# Minibinder variants against pyridoxamine 5'-phosphate oxidase

The target was pyridoxamine 5'-phosphate oxidase from Mycobacteriaceae.

Target sequence: MMLQELDLLNRAEWMKLVRTASVGRLVFTAQALPAVHLVDFRWWRGDVVIRITDPAVLAATSRNRIVAFEADELDMDLQRGWSVTVVGHAQVITEVPDLMELSTLFSRPSVGGRCDYFVRIKTEKVTGRQLGRNQQSDSTFSATQFGDDQLDGTR

Starting binder: SDDEDDDFETLLTREERREMRRETIKELERAHGLPPGDPEFIRKFMRQFKKNWPEFKKVLKKAETKEEARQLYYTILMDLGALAKLE

Folding the sequences together gives this model.
């Protein structure tokens, strides 16, 4: 399987896939160098929201800076997978009703009273790619098909 | 400080809310390496508390059990701590 063989996804297709994942990678600039951080994320109101506790990451995503975010799921045995990359401006979420909603959405306990920050990444430029799109598949293709834990004989 | 409408109808009494606030501030100070009773942090926290009290008061009124009210209030206090540290 060759990743350069990935087909481009339209908006509806990559939105379905990205909603099935909860971990991705934040790409940003720190001290003039590229940095990549593994982050929890949720799809929220048409944008990516990530959870941050690291002050260096918070500084890099404040002041409306542009960042990239990537999520993927690859199954090399089935020769299937997808990747979605989002590039856009990052803004820290400060409205209390939104913070309360997000605190519930990211199901986790607070560790030792640490503050979590939520950063919204606007979906200004999105590229979605899929391996195995030209293979015959059922009409319900999704990321869960690569990690599908339901073995139903109905198609 | 208690300069807001702290004595509104909710499953948490005013005294319970004040105690939770004091304990949460101590927890935040410890977790972030701040000195106990740090006046700058407390000032920022109380500014966020007063600014946002009308909004989260609405949320507390919807709680159906005392345990739910405690969990919601703790979540609110942690969110205010995050906002205070942004300042």

No experiments stand behind these structures and binding outcomes; all are computed predictions.

## Design 1: L28→E

The binder was modified through L28→E, and its predicted affinity fell steeply. L28, in binder helix 2, had only grazed target G113 and C115, yet with glutamate there the complex could not be modelled reliably. Such light contacts did not explain the loss, although a charge may have disturbed a partly buried position. The starting design remained the incumbent.

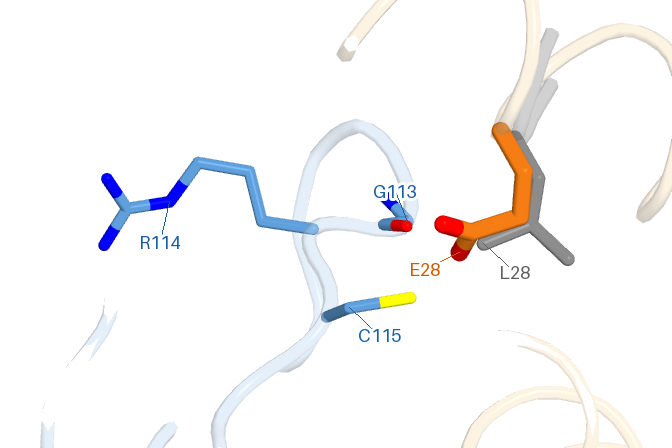
L28→E near target G113, R114 and C115, with the old side chain gray, the new one orange and target residues blue. Throughout, dashed lines are the polar contacts of just the one model drawn; a bond that most other predictions lack is treated as absent in the text.

## Design 2: D79→I

What D79→I did to predicted binding was improve it greatly. D79, in binder helix 4, had rested against target L99 and hydrogen-bonded to target S103. Isoleucine gave up that bond, kept L99 and added target M100. Elsewhere, binder H32 lost its hydrogen bond to the target C115 backbone. Placing a hydrocarbon rather than a carboxylate against this greasy target helix apparently outweighed the lost bonds. This design became the incumbent.

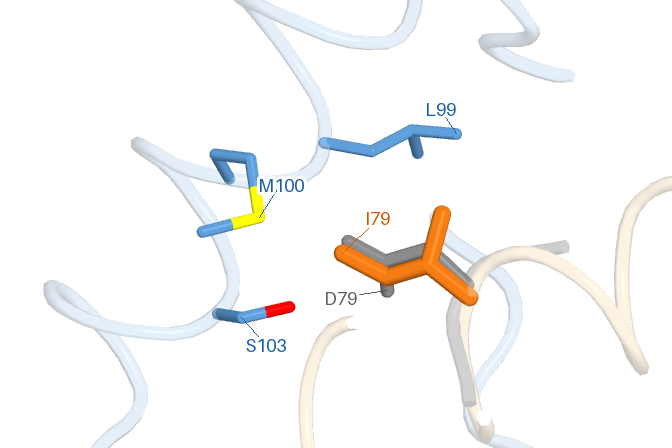
D79→I with target L99, M100 and S103.

## Design 3: L28→T and A82→W

Relative to the incumbent, L28→T with A82→W made a far poorer predicted binder. Binder L28 had brushed target C115, and A82, in helix 4, had sat against target C115 and Y117. The variant had no dependable bound arrangement. Tryptophan may have been too bulky, or threonine too small and polar, but their effects could not be separated. Neither was kept.

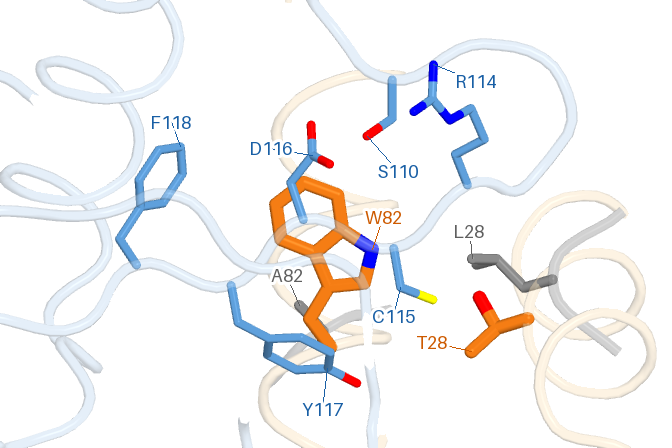
L28→T and A82→W near target R114, C115, D116 and Y117.

## Design 4: A31→Q and L83→E

The affinity prediction for A31→Q with L83→E showed a large decline from the incumbent. Binder A31 had lain against target G113 and R114, and binder L83 against target T94 and L99. No trustworthy complex emerged afterward. A carboxylate beside target L99 was a plausible cause, as was crowding of the target loop by glutamine. Both replacements were dropped.

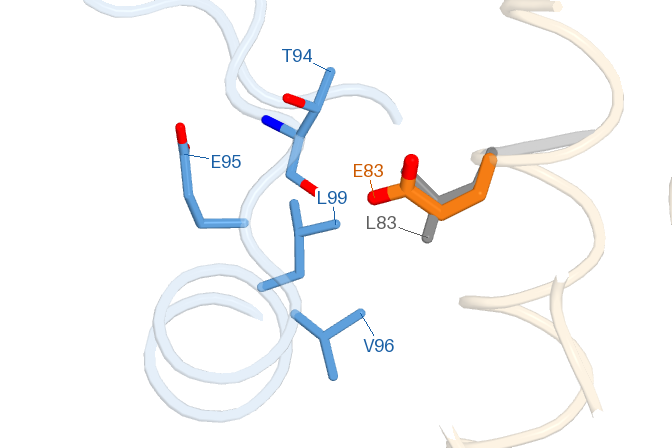
L83→E, with the variant laid onto the earlier design's pose, near target T94, V96 and L99.

## Design 5: A82→Q

With the binder altered by A82→Q, computed affinity dropped sharply. Alanine had contacted target C115 and Y117. Glutamine kept Y117 but traded C115 for target D116, hydrogen-bonding to its backbone, while binder E27 gained a hydrogen bond to the target G113 backbone. The new bonds seemingly could not pay for fitting a longer, polar side chain into a snug site. The incumbent stood.

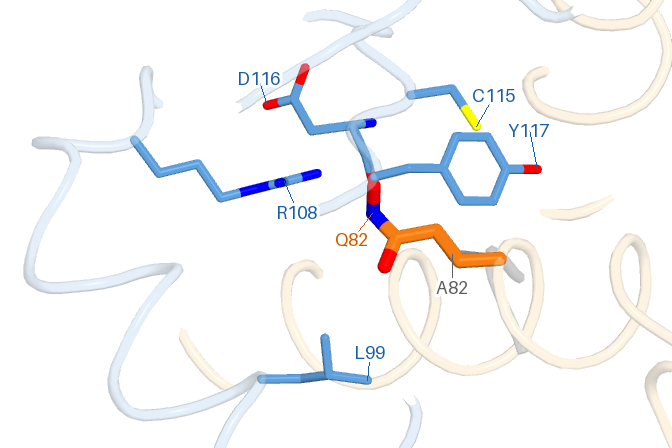
A82→Q among target L99, C115, D116 and Y117.

## Design 6: N52→A

The effect of N52→A on modelled binding was to reduce it. N52, in binder helix 3, had leaned on target V96, which alanine scarcely reached. Even a polar side chain can supply packing surface, and shortening this one probably left the valine less covered. N52 was retained.

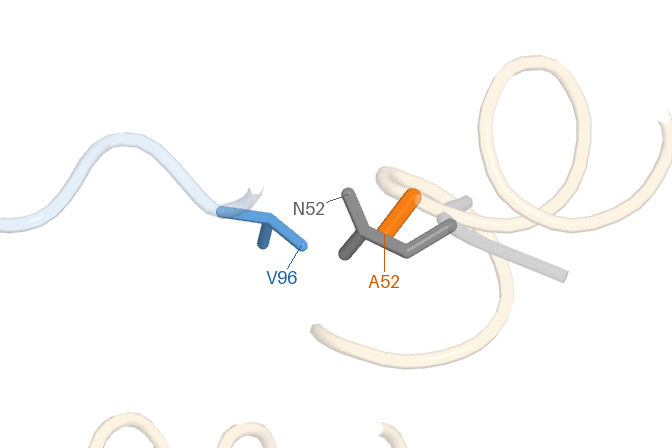
N52→A beside target V96.

## Design 7: A82→E

Compared with the incumbent, A82→E gave a much weaker binder in the prediction. Alanine's fit against target C115 and Y117 gave way to a complex too uncertain to interpret. Glutamate is about the size of glutamine, and burying its charge would likely have added a desolvation cost to the crowding. The replacement was discarded.

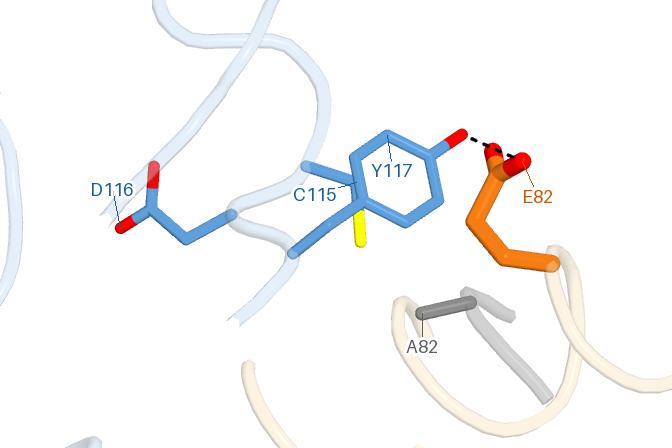
A82→E near target C115, D116 and Y117.

## Design 8: L28→I and K85→L

Predicted affinity for L28→I with K85→L marked an improvement over the incumbent. Binder I28 settled against target C115, which leucine had only skimmed. In helix 4, K85 had been at the fringe of target Y117, and L85 made only faint contact with target C115 and Y117. Binder H32 regained its hydrogen bond to the C115 backbone, and the backbone of binder A82 bonded to Y117. The pair may have seated the target loop better, though neither replacement could be credited alone. Both joined I79 in the new incumbent.

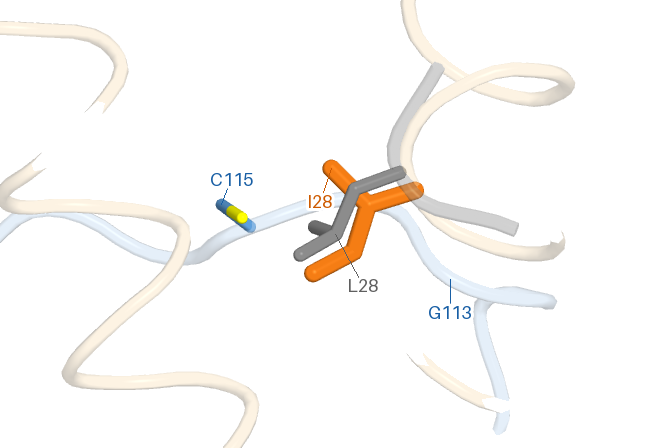
L28→I beside target G113 and C115.

## Design 9: L83→H and L86→V

The binder was changed through L83→H and L86→V, and its expected affinity fell a long way. H83 still met target L99 but lost leucine's contact with target T94, while V86 stayed on target Y117 as L86 had. Target C115 gained packing from binder L85 and lost it from binder H32. A polar ring at 83, a shorter side chain at 86, or both may have loosened the fit. Neither was carried forward.

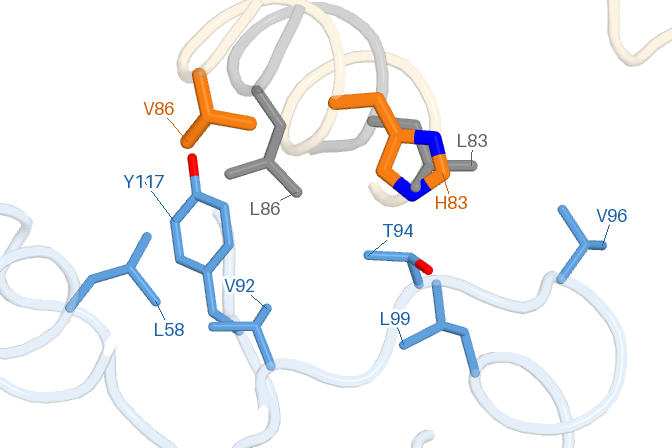
L83→H and L86→V with target L58, T94, L99 and Y117.

## Design 10: A82→L

What A82→L did to computed binding was weaken it. Leucine kept alanine's contacts with target C115 and Y117 and added target L99 and D116, and binder L85 closed onto C115. However, the backbone hydrogen bond from position 82 to Y117 disappeared. Extra bulk probably spoiled the close approach, even without added polarity. A82 stayed.

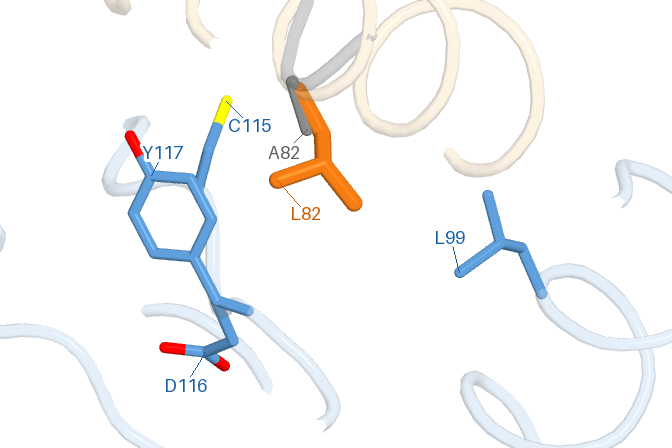
A82→L among target L99, C115, D116 and Y117.

## Design 11: I76→F

Relative to the incumbent, I76→F made a better predicted binder. I76, in binder helix 4, had touched target M100, whereas phenylalanine lay against target V96. Binder I79 also reached V96, and binder F56 left it. The broad aromatic ring plausibly helped helix 4 cover this hydrophobic patch more closely. F76 was carried into the new incumbent.

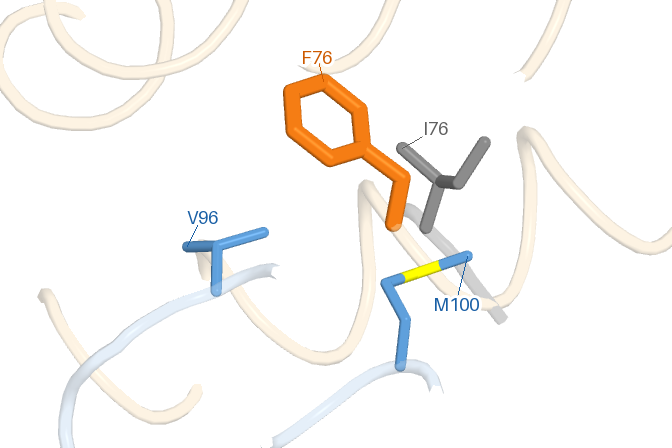
I76→F with target V96 and M100.

## Design 12: L85→F

The affinity computed for L85→F showed no real departure from the incumbent. Binder L85 had been on the margin of target C115 and Y117. Phenylalanine made fuller contact with C115, while binder I79 lost target V96. These changes may have cancelled, or both may have mattered little. The incumbent kept L85.

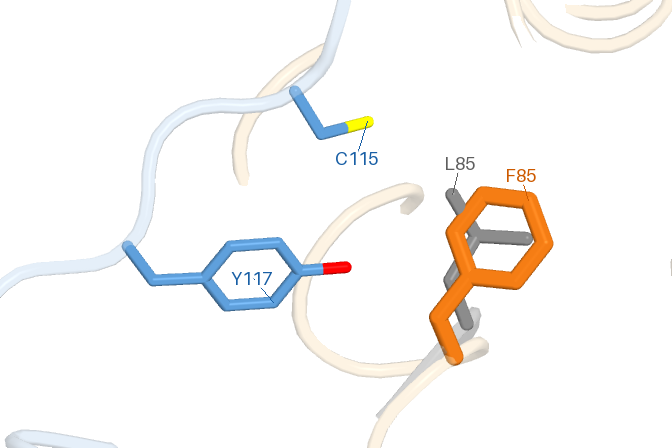
L85→F near target C115 and Y117.

## Design 13: G81→D

When the binder was modified through G81→D, predicted affinity fell heavily. G81, in binder helix 4, had hardly met target C115. Aspartate pressed against it, but binder I28 lost its own contact there, and binder E27 lost its packing on target G113 and its hydrogen bond to that residue's backbone. A charged side chain appeared to intrude where glycine had left room for the target loop. G81 was retained.

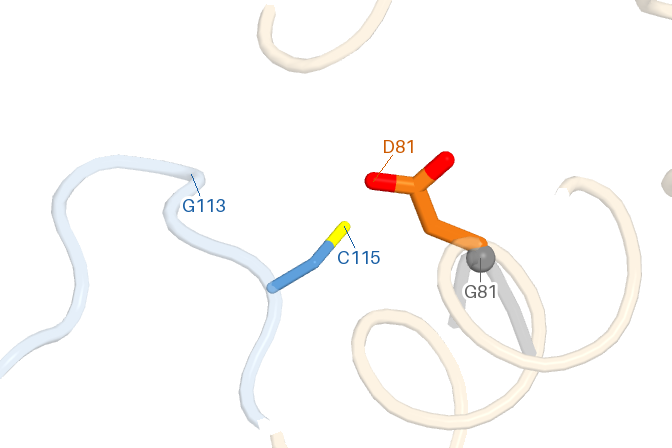
G81→D beside target G113 and C115.

## Design 14: L85→M

What L85→M did to predicted binding was essentially nothing. Methionine lay more firmly against target C115 than leucine had, as phenylalanine did earlier. This suggested that binder position 85 tolerated different hydrophobic shapes and gained little from closer contact. The incumbent was unchanged.

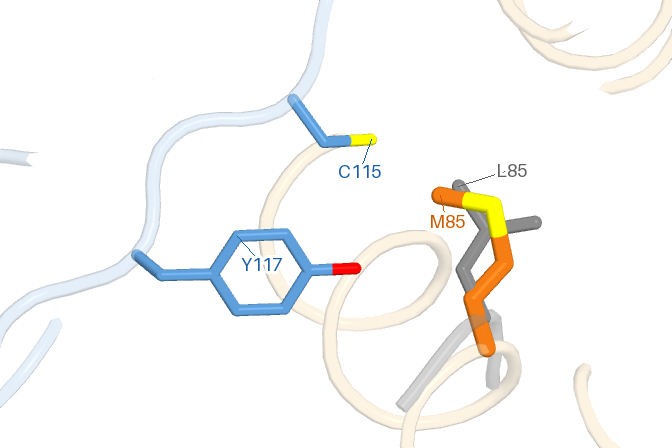
L85→M near target C115 and Y117.

## Design 15: E27→D and L83→K

Against the incumbent, E27→D with L83→K produced a far poorer modelled binder. Binder E27 had lain along target G112 and G113, hydrogen-bonding to the G113 backbone, and binder L83 had covered target T94 and L99. The variant could not be placed on the target with any certainty. Aspartate may have been too short to reach the loop, and lysine's charge ill suited to L99, but neither was tested alone. Both were dropped.

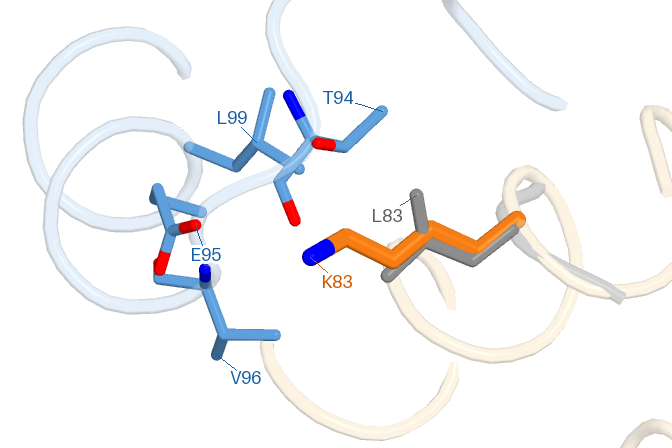
L83→K, with the variant laid onto the earlier design's pose, near target T94, V96 and L99.

## Design 16: I79→V

Predicted affinity for I79→V was about level with the incumbent's. Valine kept isoleucine's contacts with target V96 and L99 but lost target M100, which binder F76 picked up. A smaller branched hydrophobe seemed sufficient, perhaps because its neighbour compensated. The incumbent kept I79.

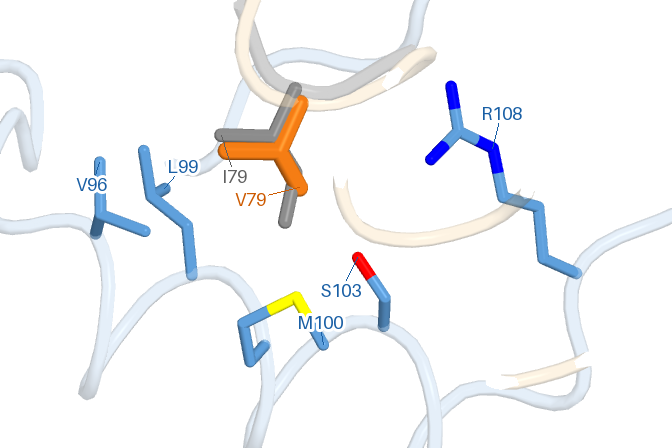
I79→V with target V96, L99, M100 and S103.

## The resulting binder

The overall best was design 11, carrying L28→I, I76→F, D79→I and K85→L. It was predicted to bind far better than the start, with a confidently modelled interface.

Final binder: SDDEDDDFETLLTREERREMRRETIKEIERAHGLPPGDPEFIRKFMRQFKKNWPEFKKVLKKAETKEEARQLYYTFLMILGALALLE

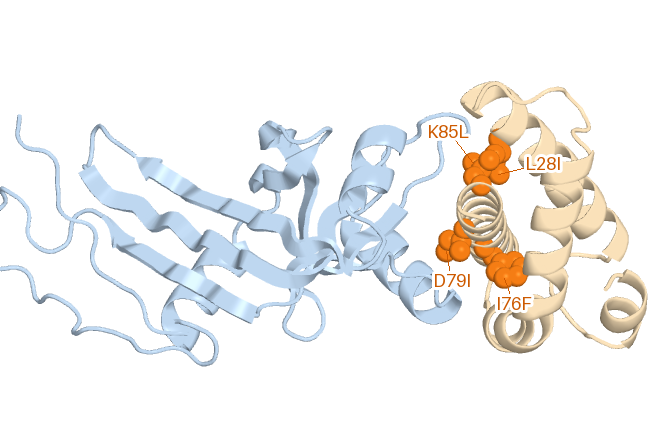
The whole final complex, with the target pale blue, the binder pale orange and side chains that differ from the start as orange spheres.

## What the predictions favored

Against the target helix bearing V96, L99 and M100, the predictions favored hydrophobic binder side chains: isoleucine or valine at 79, where replacing aspartate gave the largest gain, and phenylalanine at 76. Asparagine served better than alanine at 52. Leucine appeared to suit 83, although its polar and charged substitutes were tried only alongside other replacements.

Along target G112 to Y117, they favored a close fit, with binder G81 and A82 staying small and binder E27, A31 and H32 hydrogen-bonding to the loop. Isoleucine at binder position 28 helped as part of a pair with L85, and position 85 accepted leucine, phenylalanine or methionine about equally.

The changes to avoid, on these predictions, were acidic side chains at binder positions 28, 79, 81 and 82, and added bulk at 82, even when it brought new contacts or hydrogen bonds.